# Antibody Fv design against L-dopachrome isomerase

The target was L-dopachrome isomerase from Lymnaeoidea.

Target sequence: MPIITIQTNVSACQAGASFHKDITEIASEFLQKSQKIIWVMLETDKQLTMGATKEPTAIVSVECIGRLKPKLNLQFGTKLEEYLLQNLGIPKNRVVIKFVRVPALFCQFDGHLHDIGIEFDEDLKS

Starting Fv: VH: EVQLVESGGGLVRPGRSLRLSCTVSGFEFEYYAMSWVRQAPGKGLEWISFIENKLYGGTKEYAASVKGRFTISRDDSKNIAYLQMNSLKTEDTAVYYCTRVALLPHDGIYVDTMDVWGQGTTVTVSS VL: DIQMTQSPSSLSASVGDRVTITCRTSQDIDEFLAWYQQKPGKAPKLLIFDASHLYTGVPSRFSGSGSGTVFTLTISSLQPEDFAAYYCQQSFIRPWTFGQGTRLEIK

Co-folded model of the target and the binder:
Amino acid sequence: MPIITIQTNVSACQAGASFHKDITEIASEFLQKSQKIIWVMLETDKQLTMGATKEPTAIVSVECIGRLKPKLNLQFGTKLEEYLLQNLGIPKNRVVIKFVRVPALFCQFDGHLHDIGIEFDEDLKS
Amino acid sequence: EVQLVESGGGLVRPGRSLRLSCTVSGFEFEYYAMSWVRQAPGKGLEWISFIENKLYGGTKEYAASVKGRFTISRDDSKNIAYLQMNSLKTEDTAVYYCTRVALLPHDGIYVDTMDVWGQGTTVTVSS
Amino acid sequence: DIQMTQSPSSLSASVGDRVTITCRTSQDIDEFLAWYQQKPGKAPKLLIFDASHLYTGVPSRFSGSGSGTVFTLTISSLQPEDFAAYYCQQSFIRPWTFGQGTRLEIK
């Protein structure tokens, strides 16, 4: 259940009609999850600064149960940085991306904890 | 005991169709992804298709070598996965394995892994 | 697609030998690599996932290491039942791909 949140001081009118679709596609590729279970939230026009300046900036959060690892994160993050530069004009030195692992038993969807399809997890022994 | 049993292999002529079945037991099938892997005579392993469980979106994926010709599907009520193979070619001759894809934990993450394999069913495509 | 190249393609060894098989990838796959053993006429069996983690029931003489683009499978003291084909597989991005295999034969 990947959840991608992008908070920026950039105006809503700069985001193209395909912004949510494009972020969903990028996330699906790197996280190897169906687009149908990916949430994308874009929060524009935020009172947000970096280094006490109002130049374009963003905070990105990637919350996922799955396969977040440093080298995967770097590749995924690089693609997100490229996208934000090209589509919102935000340079990569003014973007921070947080990769947040969510424990399986602390995430629920459609009446299930995210423990389905998991084998040999010590935390799932009963 | 987790078991996967493939069936439906046989000898067919090029251009014809064949449907493989993978009957599963010993686990809650609806909660697992499934995959198909084939092995041509004397050759290595080739992943060819994947289907996710429906809670995780039910997405189907294919190797380029079979895309447009093969269709993976599942019937959770019957505990069966299928591979519909259309427009068969001689290069499709192989042993076909179904596999269970499980999430295996390591170091705080979960890794998609083909952890259980069937014994395979043989498909021979020849004139 | 991510290409996987194993070396050697085949080797002969004696019981008790230490054996190392290398898998190289065409791009960085972090640690998303699995190793399989296949005996003639049988289905593959999972040995190692996530580059280095032994699957349940696999003897401790098997070990895996590596990250990025170079990975190794090591058998520390070869047993008669270890003569088989071995395959690496990346699970980084679908389509999943396998190495061409390494055949390990008794000398």

All structures and binding outcomes here were computed, and none came from an assay.

## The heavy-chain loops

The first variant combined H:Y56F and H:G57Q in CDR-H2 (H: and L: mark the binder's heavy and light chains, each numbered sequentially; unprefixed residues are the target's). H:Y56 had packed on I37 and H114 and hydrogen-bonded to H114, while the H:G57 backbone had bonded to K36. With both replacements in place, the binder was predicted to fall far below the baseline, then the starting design. H:F56 kept the packing and H:Q57 rested against K36, but both hydrogen bonds disappeared. The loop may have needed glycine's flexibility, although neither replacement was tested alone.

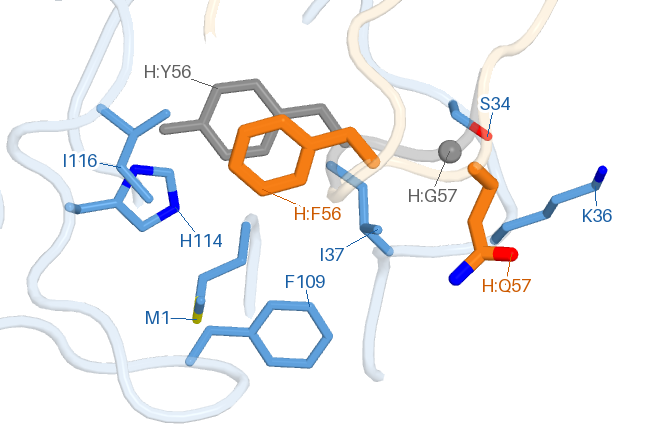
H:Y56F and H:G57Q near K36, I37 and H114, with old side chains in gray, new ones in orange and target residues in blue. Dashes in these pictures mark polar contacts in a single prediction; some don't hold up in repeat predictions, and the text doesn't count them.

H:Y32S and H:Y110V removed aromatic rings from CDR-H1 and CDR-H3. H:Y32 had touched G117 and hydrogen-bonded to E119; H:Y110 had lain against I65, A104 and I118 and bonded to D121. Taken together, they gave a variant predicted to bind about as tightly as the baseline, which stayed. The pose shifted, H:S32 only grazed I116, and H:R100 lost its salt bridge to E119. New contacts, including a backbone bond from H:V110 to I65 and a salt bridge from L:D28 to K71, may have compensated.

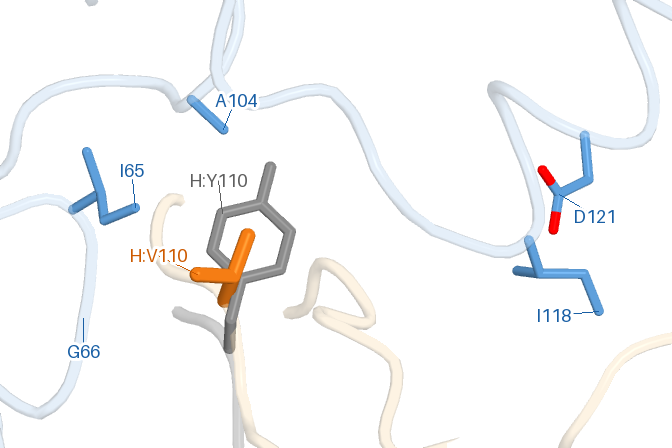
H:Y110V beside I65, A104, I118 and D121.

H:Y31V and H:I109P replaced a CDR-H1 tyrosine that lay on H112 and I116 and a CDR-H3 isoleucine that met R67, K69 and R101. For this variant, predicted binding deteriorated sharply, and it was dropped. No reliable pose emerged. Valine offers less surface than tyrosine and proline restricts the backbone, so either could have been responsible.

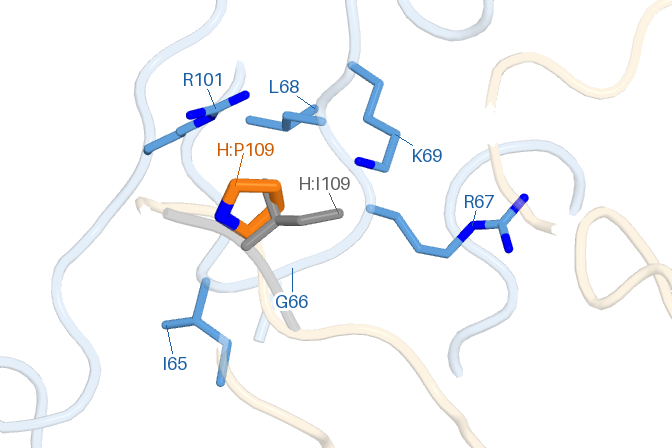
H:I109P near R67, K69 and R101.

H:Y31F removed only the hydroxyl from the ring lying on H112 and I116. Under this replacement, computed binding was essentially unaffected, and the tyrosine was retained. H:F31 kept both contacts and added a backbone bond to G117, while CDR-H3 lost some contact with F120 and D121. The hydroxyl appeared dispensable.

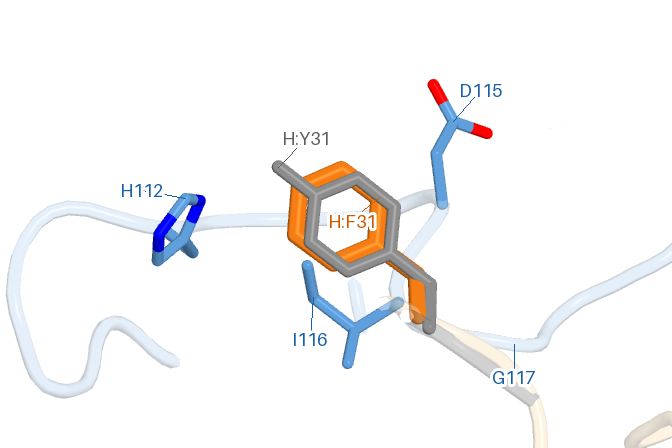
H:Y31F beside H112, I116 and G117.

H:Y56N put a small, neutral amide in place of the tyrosine that touched I37 and bonded to H114. With it, the models suggested, the binder may well bind much as before, so the baseline stood. H:N56 still reached I37 but no longer met H114. Neither the ring nor its hydrogen bond seemed essential, which made H:G57Q the likelier, though unproven, cause of the earlier loss.

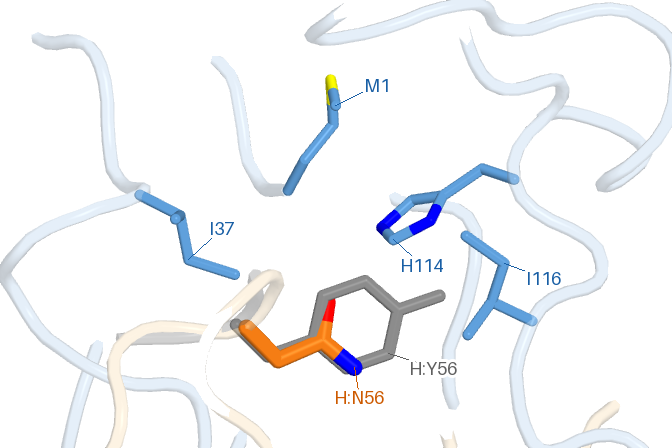
H:Y56N near I37 and H114.

## CDR-L3, CDR-H2 and CDR-H3

L:F92A and L:I93G trimmed neighbouring CDR-L3 side chains. L:F92 had packed on L72 and Q75, with its backbone bonded to R67, and L:I93 had touched Q32. The variant was predicted to bind far less strongly and was set aside. It could not be placed on the target with confidence. Lost hydrophobic cover over L72 and a loop loosened by glycine were both plausible causes.

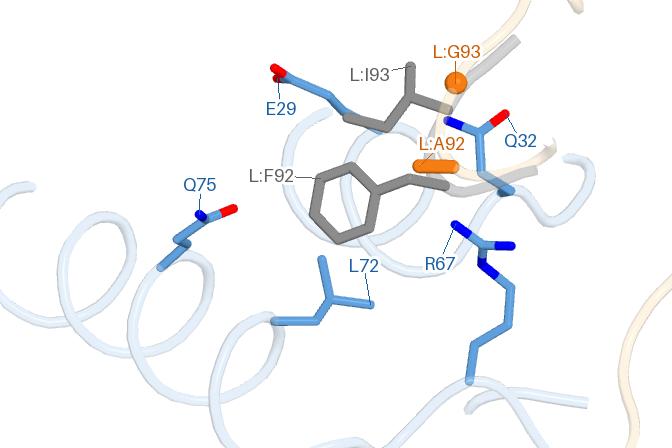
L:F92A and L:I93G near Q32, R67, L72 and Q75.

H:L55Y enlarged a CDR-H2 leucine that contacted F109, D110, H112 and I116. With the tyrosine in place, the binder roughly matched the baseline in the predictions and did not displace it. H:Y55 held only H112 and I116, but H:Y56 gained a bond to the I116 backbone and L:D28 paired with K71. Gains and losses may have cancelled.

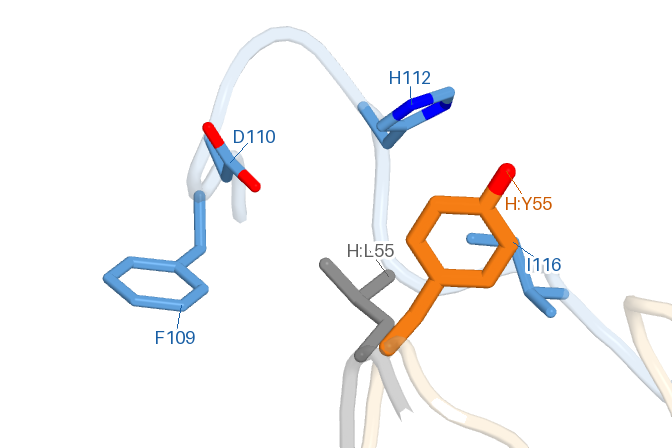
H:L55Y beside F109, D110, H112 and I116.

H:P105S and L:D50S changed a CDR-H3 proline resting on F120 and D121 and a CDR-L2 aspartate salt-bridged to K69. The resulting variant was expected to bind far less tightly than the baseline and was discarded. There was no dependable pose to inspect. Removing an acidic partner of K69 could have been costly, but its effect could not be separated from that of losing the proline.

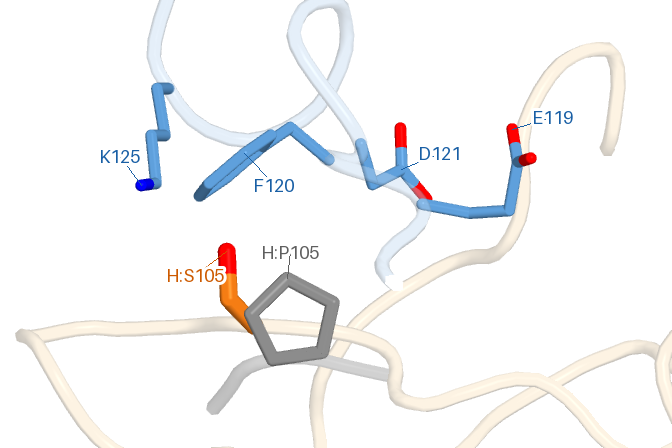
H:P105S near E119, F120 and D121.

H:Y56D introduced a negative charge where tyrosine had contacted I37 and H114. For this variant, modelled binding deteriorated greatly, and the tyrosine stayed. No credible pose was found. Because the similarly sized asparagine had been tolerated, charge was the likelier problem, perhaps through the cost of stripping water from a carboxylate next to I37.

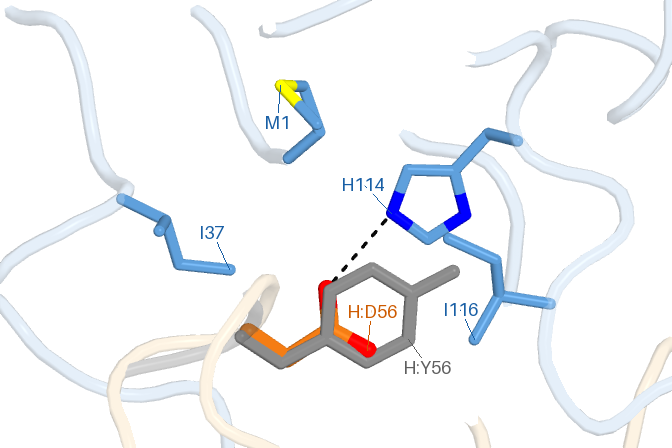
H:Y56D near I37, H114 and I116.

L:I93R exchanged the CDR-L3 isoleucine on Q32 for a long, basic side chain. Under this replacement, predicted binding was better, and the variant became the baseline. L:R93 preserved the Q32 contact and formed a salt bridge with E29; elsewhere, L:D28 paired with K71 and L:E31 packed on K69. Arginine probably suited this polar spot because its stem could pack while its tip reached the acid.

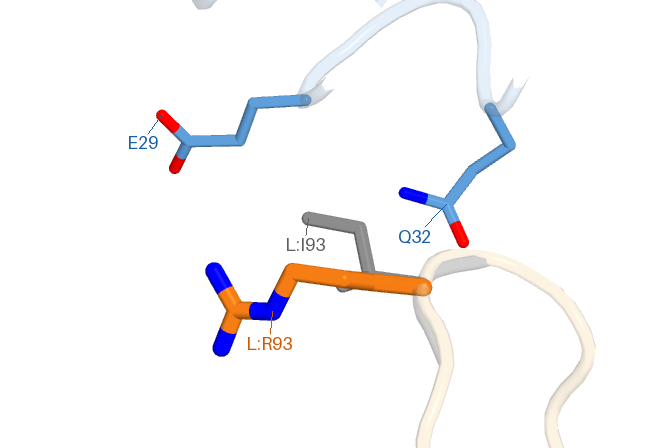
L:I93R beside E29 and Q32.

On that background, H:Y56D was combined with H:I109D, replacing the tyrosine on I37 and H114 and the isoleucine on R67, K69 and R101. With both aspartates, the binder was predicted to bind less avidly, and neither was kept. This time a pose formed: H:D56 touched I37 and bonded to H114, while H:D109 touched G66, bonded to the R67 backbone and paired with K69. However, L:D28 lost its bond to Q75, and L:D30 its bond to the K71 backbone. H:D56 was suspect from its earlier result, so the contribution of H:D109 remained unknown.

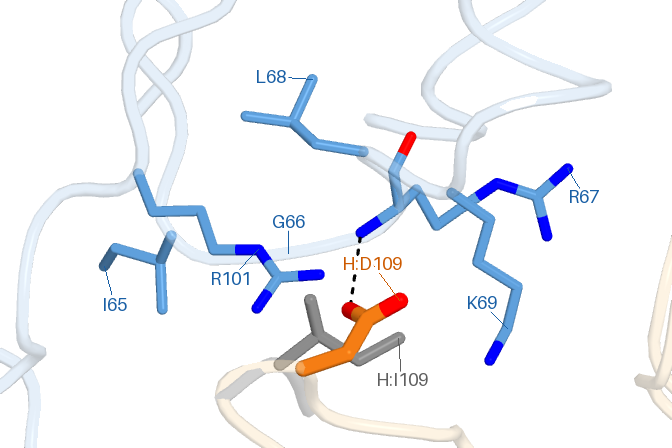
H:I109D near G66, R67, K69 and R101.

H:Y56W tried a larger ring at the I37 and H114 contact. The variant probably bound about as strongly, according to the models, and was not adopted. H:W56 spread onto M1 and I116 as well but gave up the H114 hydrogen bond. Like the asparagine result, this suggested that size mattered little here among uncharged residues.

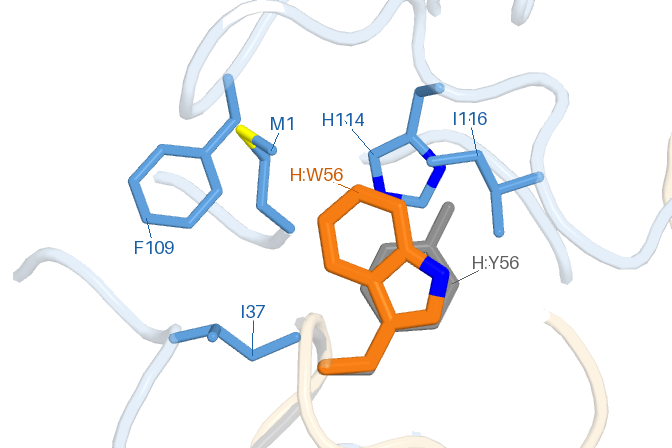
H:Y56W among M1, I37, H114 and I116.

## The surfaces around E119 and K69

H:P105E and H:I109V altered the CDR-H3 proline on F120 and D121 and the isoleucine on R67, K69 and R101. With these in place, the binder was predicted to outperform the baseline, and both were carried forward alongside L:R93. H:E105 kept the F120 contact, formed backbone-to-backbone bonds with E119 and D121, and made a further bond to the D121 backbone. H:V109 only brushed K69 and R101, while H:Y110 gained contact with G66 and a bond to the A104 backbone.

Replacing proline frees a backbone NH, which may have allowed closer pairing with the target. Serine would also have freed it, yet had fared badly in company with L:D50S, so this could not be the whole story. Neither new replacement could be credited individually.

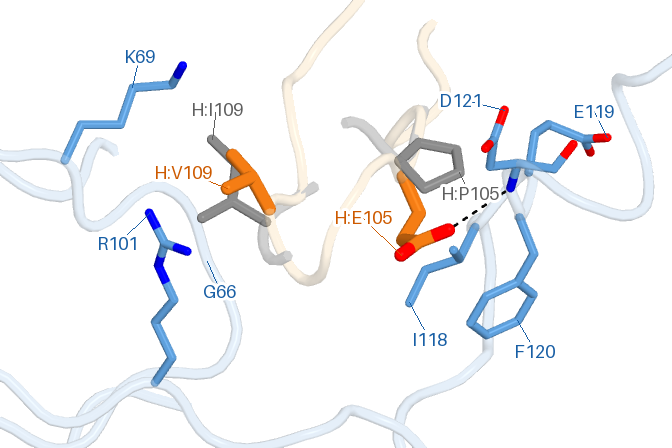
H:P105E and H:I109V near K69, R101, E119, F120 and D121.

L:D30N and L:E31D modified the acidic part of CDR-L1. L:D30 had packed on K69 and K71 and bonded to the backbones of K71 and L72, and L:E31 had salt-bridged to K69. Taken as a pair, they were predicted to give looser binding than the baseline and were rejected. L:D31 kept the salt bridge. L:N30 kept the L72 bond and gained one to Q75, but lost the K69 contact and the K71 bond, and L:D28 no longer bonded to Q75. Less negative charge beside the lysines may have hurt, though the shorter L:D31 could also have contributed.

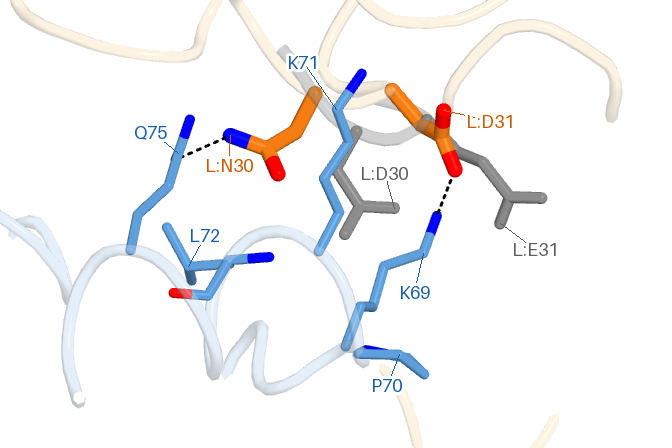
L:D30N and L:E31D beside K69, K71, L72 and Q75.

H:D115N neutralized a CDR-H3 aspartate that had made only marginal contact with E119. For this variant, computed binding persisted almost unchanged, as did the baseline. H:N115 hydrogen-bonded to E119, but H:Y32 lost its own bond to that residue, suggesting an exchange of partners with little net benefit.

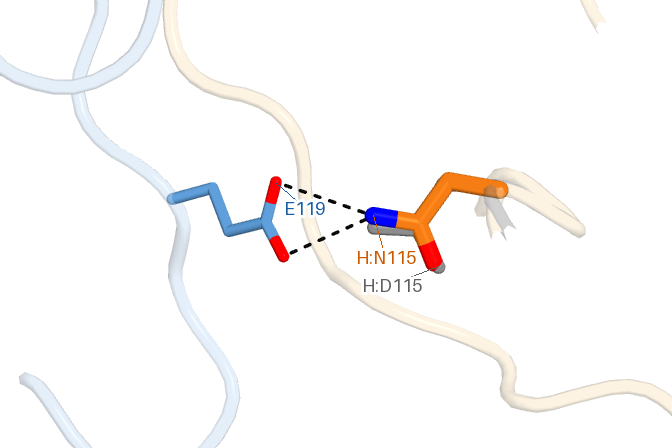
H:D115N beside E119.

## What the target wants from a binder

The best design carried L:I93R, H:P105E and H:I109V. It was predicted to bind far better than the starting Fv, with moderate confidence in the modelled interface.

Final Fv: VH: EVQLVESGGGLVRPGRSLRLSCTVSGFEFEYYAMSWVRQAPGKGLEWISFIENKLYGGTKEYAASVKGRFTISRDDSKNIAYLQMNSLKTEDTAVYYCTRVALLEHDGVYVDTMDVWGQGTTVTVSS VL: DIQMTQSPSSLSASVGDRVTITCRTSQDIDEFLAWYQQKPGKAPKLLIFDASHLYTGVPSRFSGSGSGTVFTLTISSLQPEDFAAYYCQQSFRRPWTFGQGTRLEIK

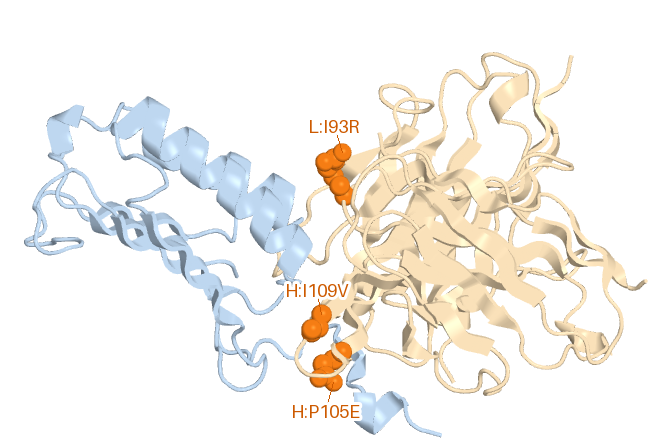
The final complex, with the target in pale blue, the binder in pale orange and the side chains changed from the start as orange spheres.

The predictions favored acidic residues facing K69 and K71, supplied by L:D28, L:D30, L:E31 and L:D50, with the aromatics L:F32 and L:F92 covering L72. Near E29 and Q32 they favored arginine over isoleucine at L:93, although its E29 salt bridge was absent from the final model and remained an uncertain explanation.

Along G117 to D121, the favored arrangement was backbone pairing through H:Y31, H:L103 and H:E105, with H:E105 supported only in combination with H:V109. H:R100 and H:Y32 engaged E119 and H:Y110 covered I65, A104 and I118, though a shifted pose did about as well without most of these contacts. The target's H112 to I116 stretch tolerated tyrosine or phenylalanine at H:31, leucine or tyrosine at H:55, and tyrosine, asparagine or tryptophan at H:56.

The clearest thing to avoid, by these predictions, was aspartate at H:56. On the weaker evidence of paired replacements, they also argued against replacing H:G57, putting valine at H:31 with proline at H:109, stripping the side chains from L:92 and L:93, or removing acidic partners of K69 and K71.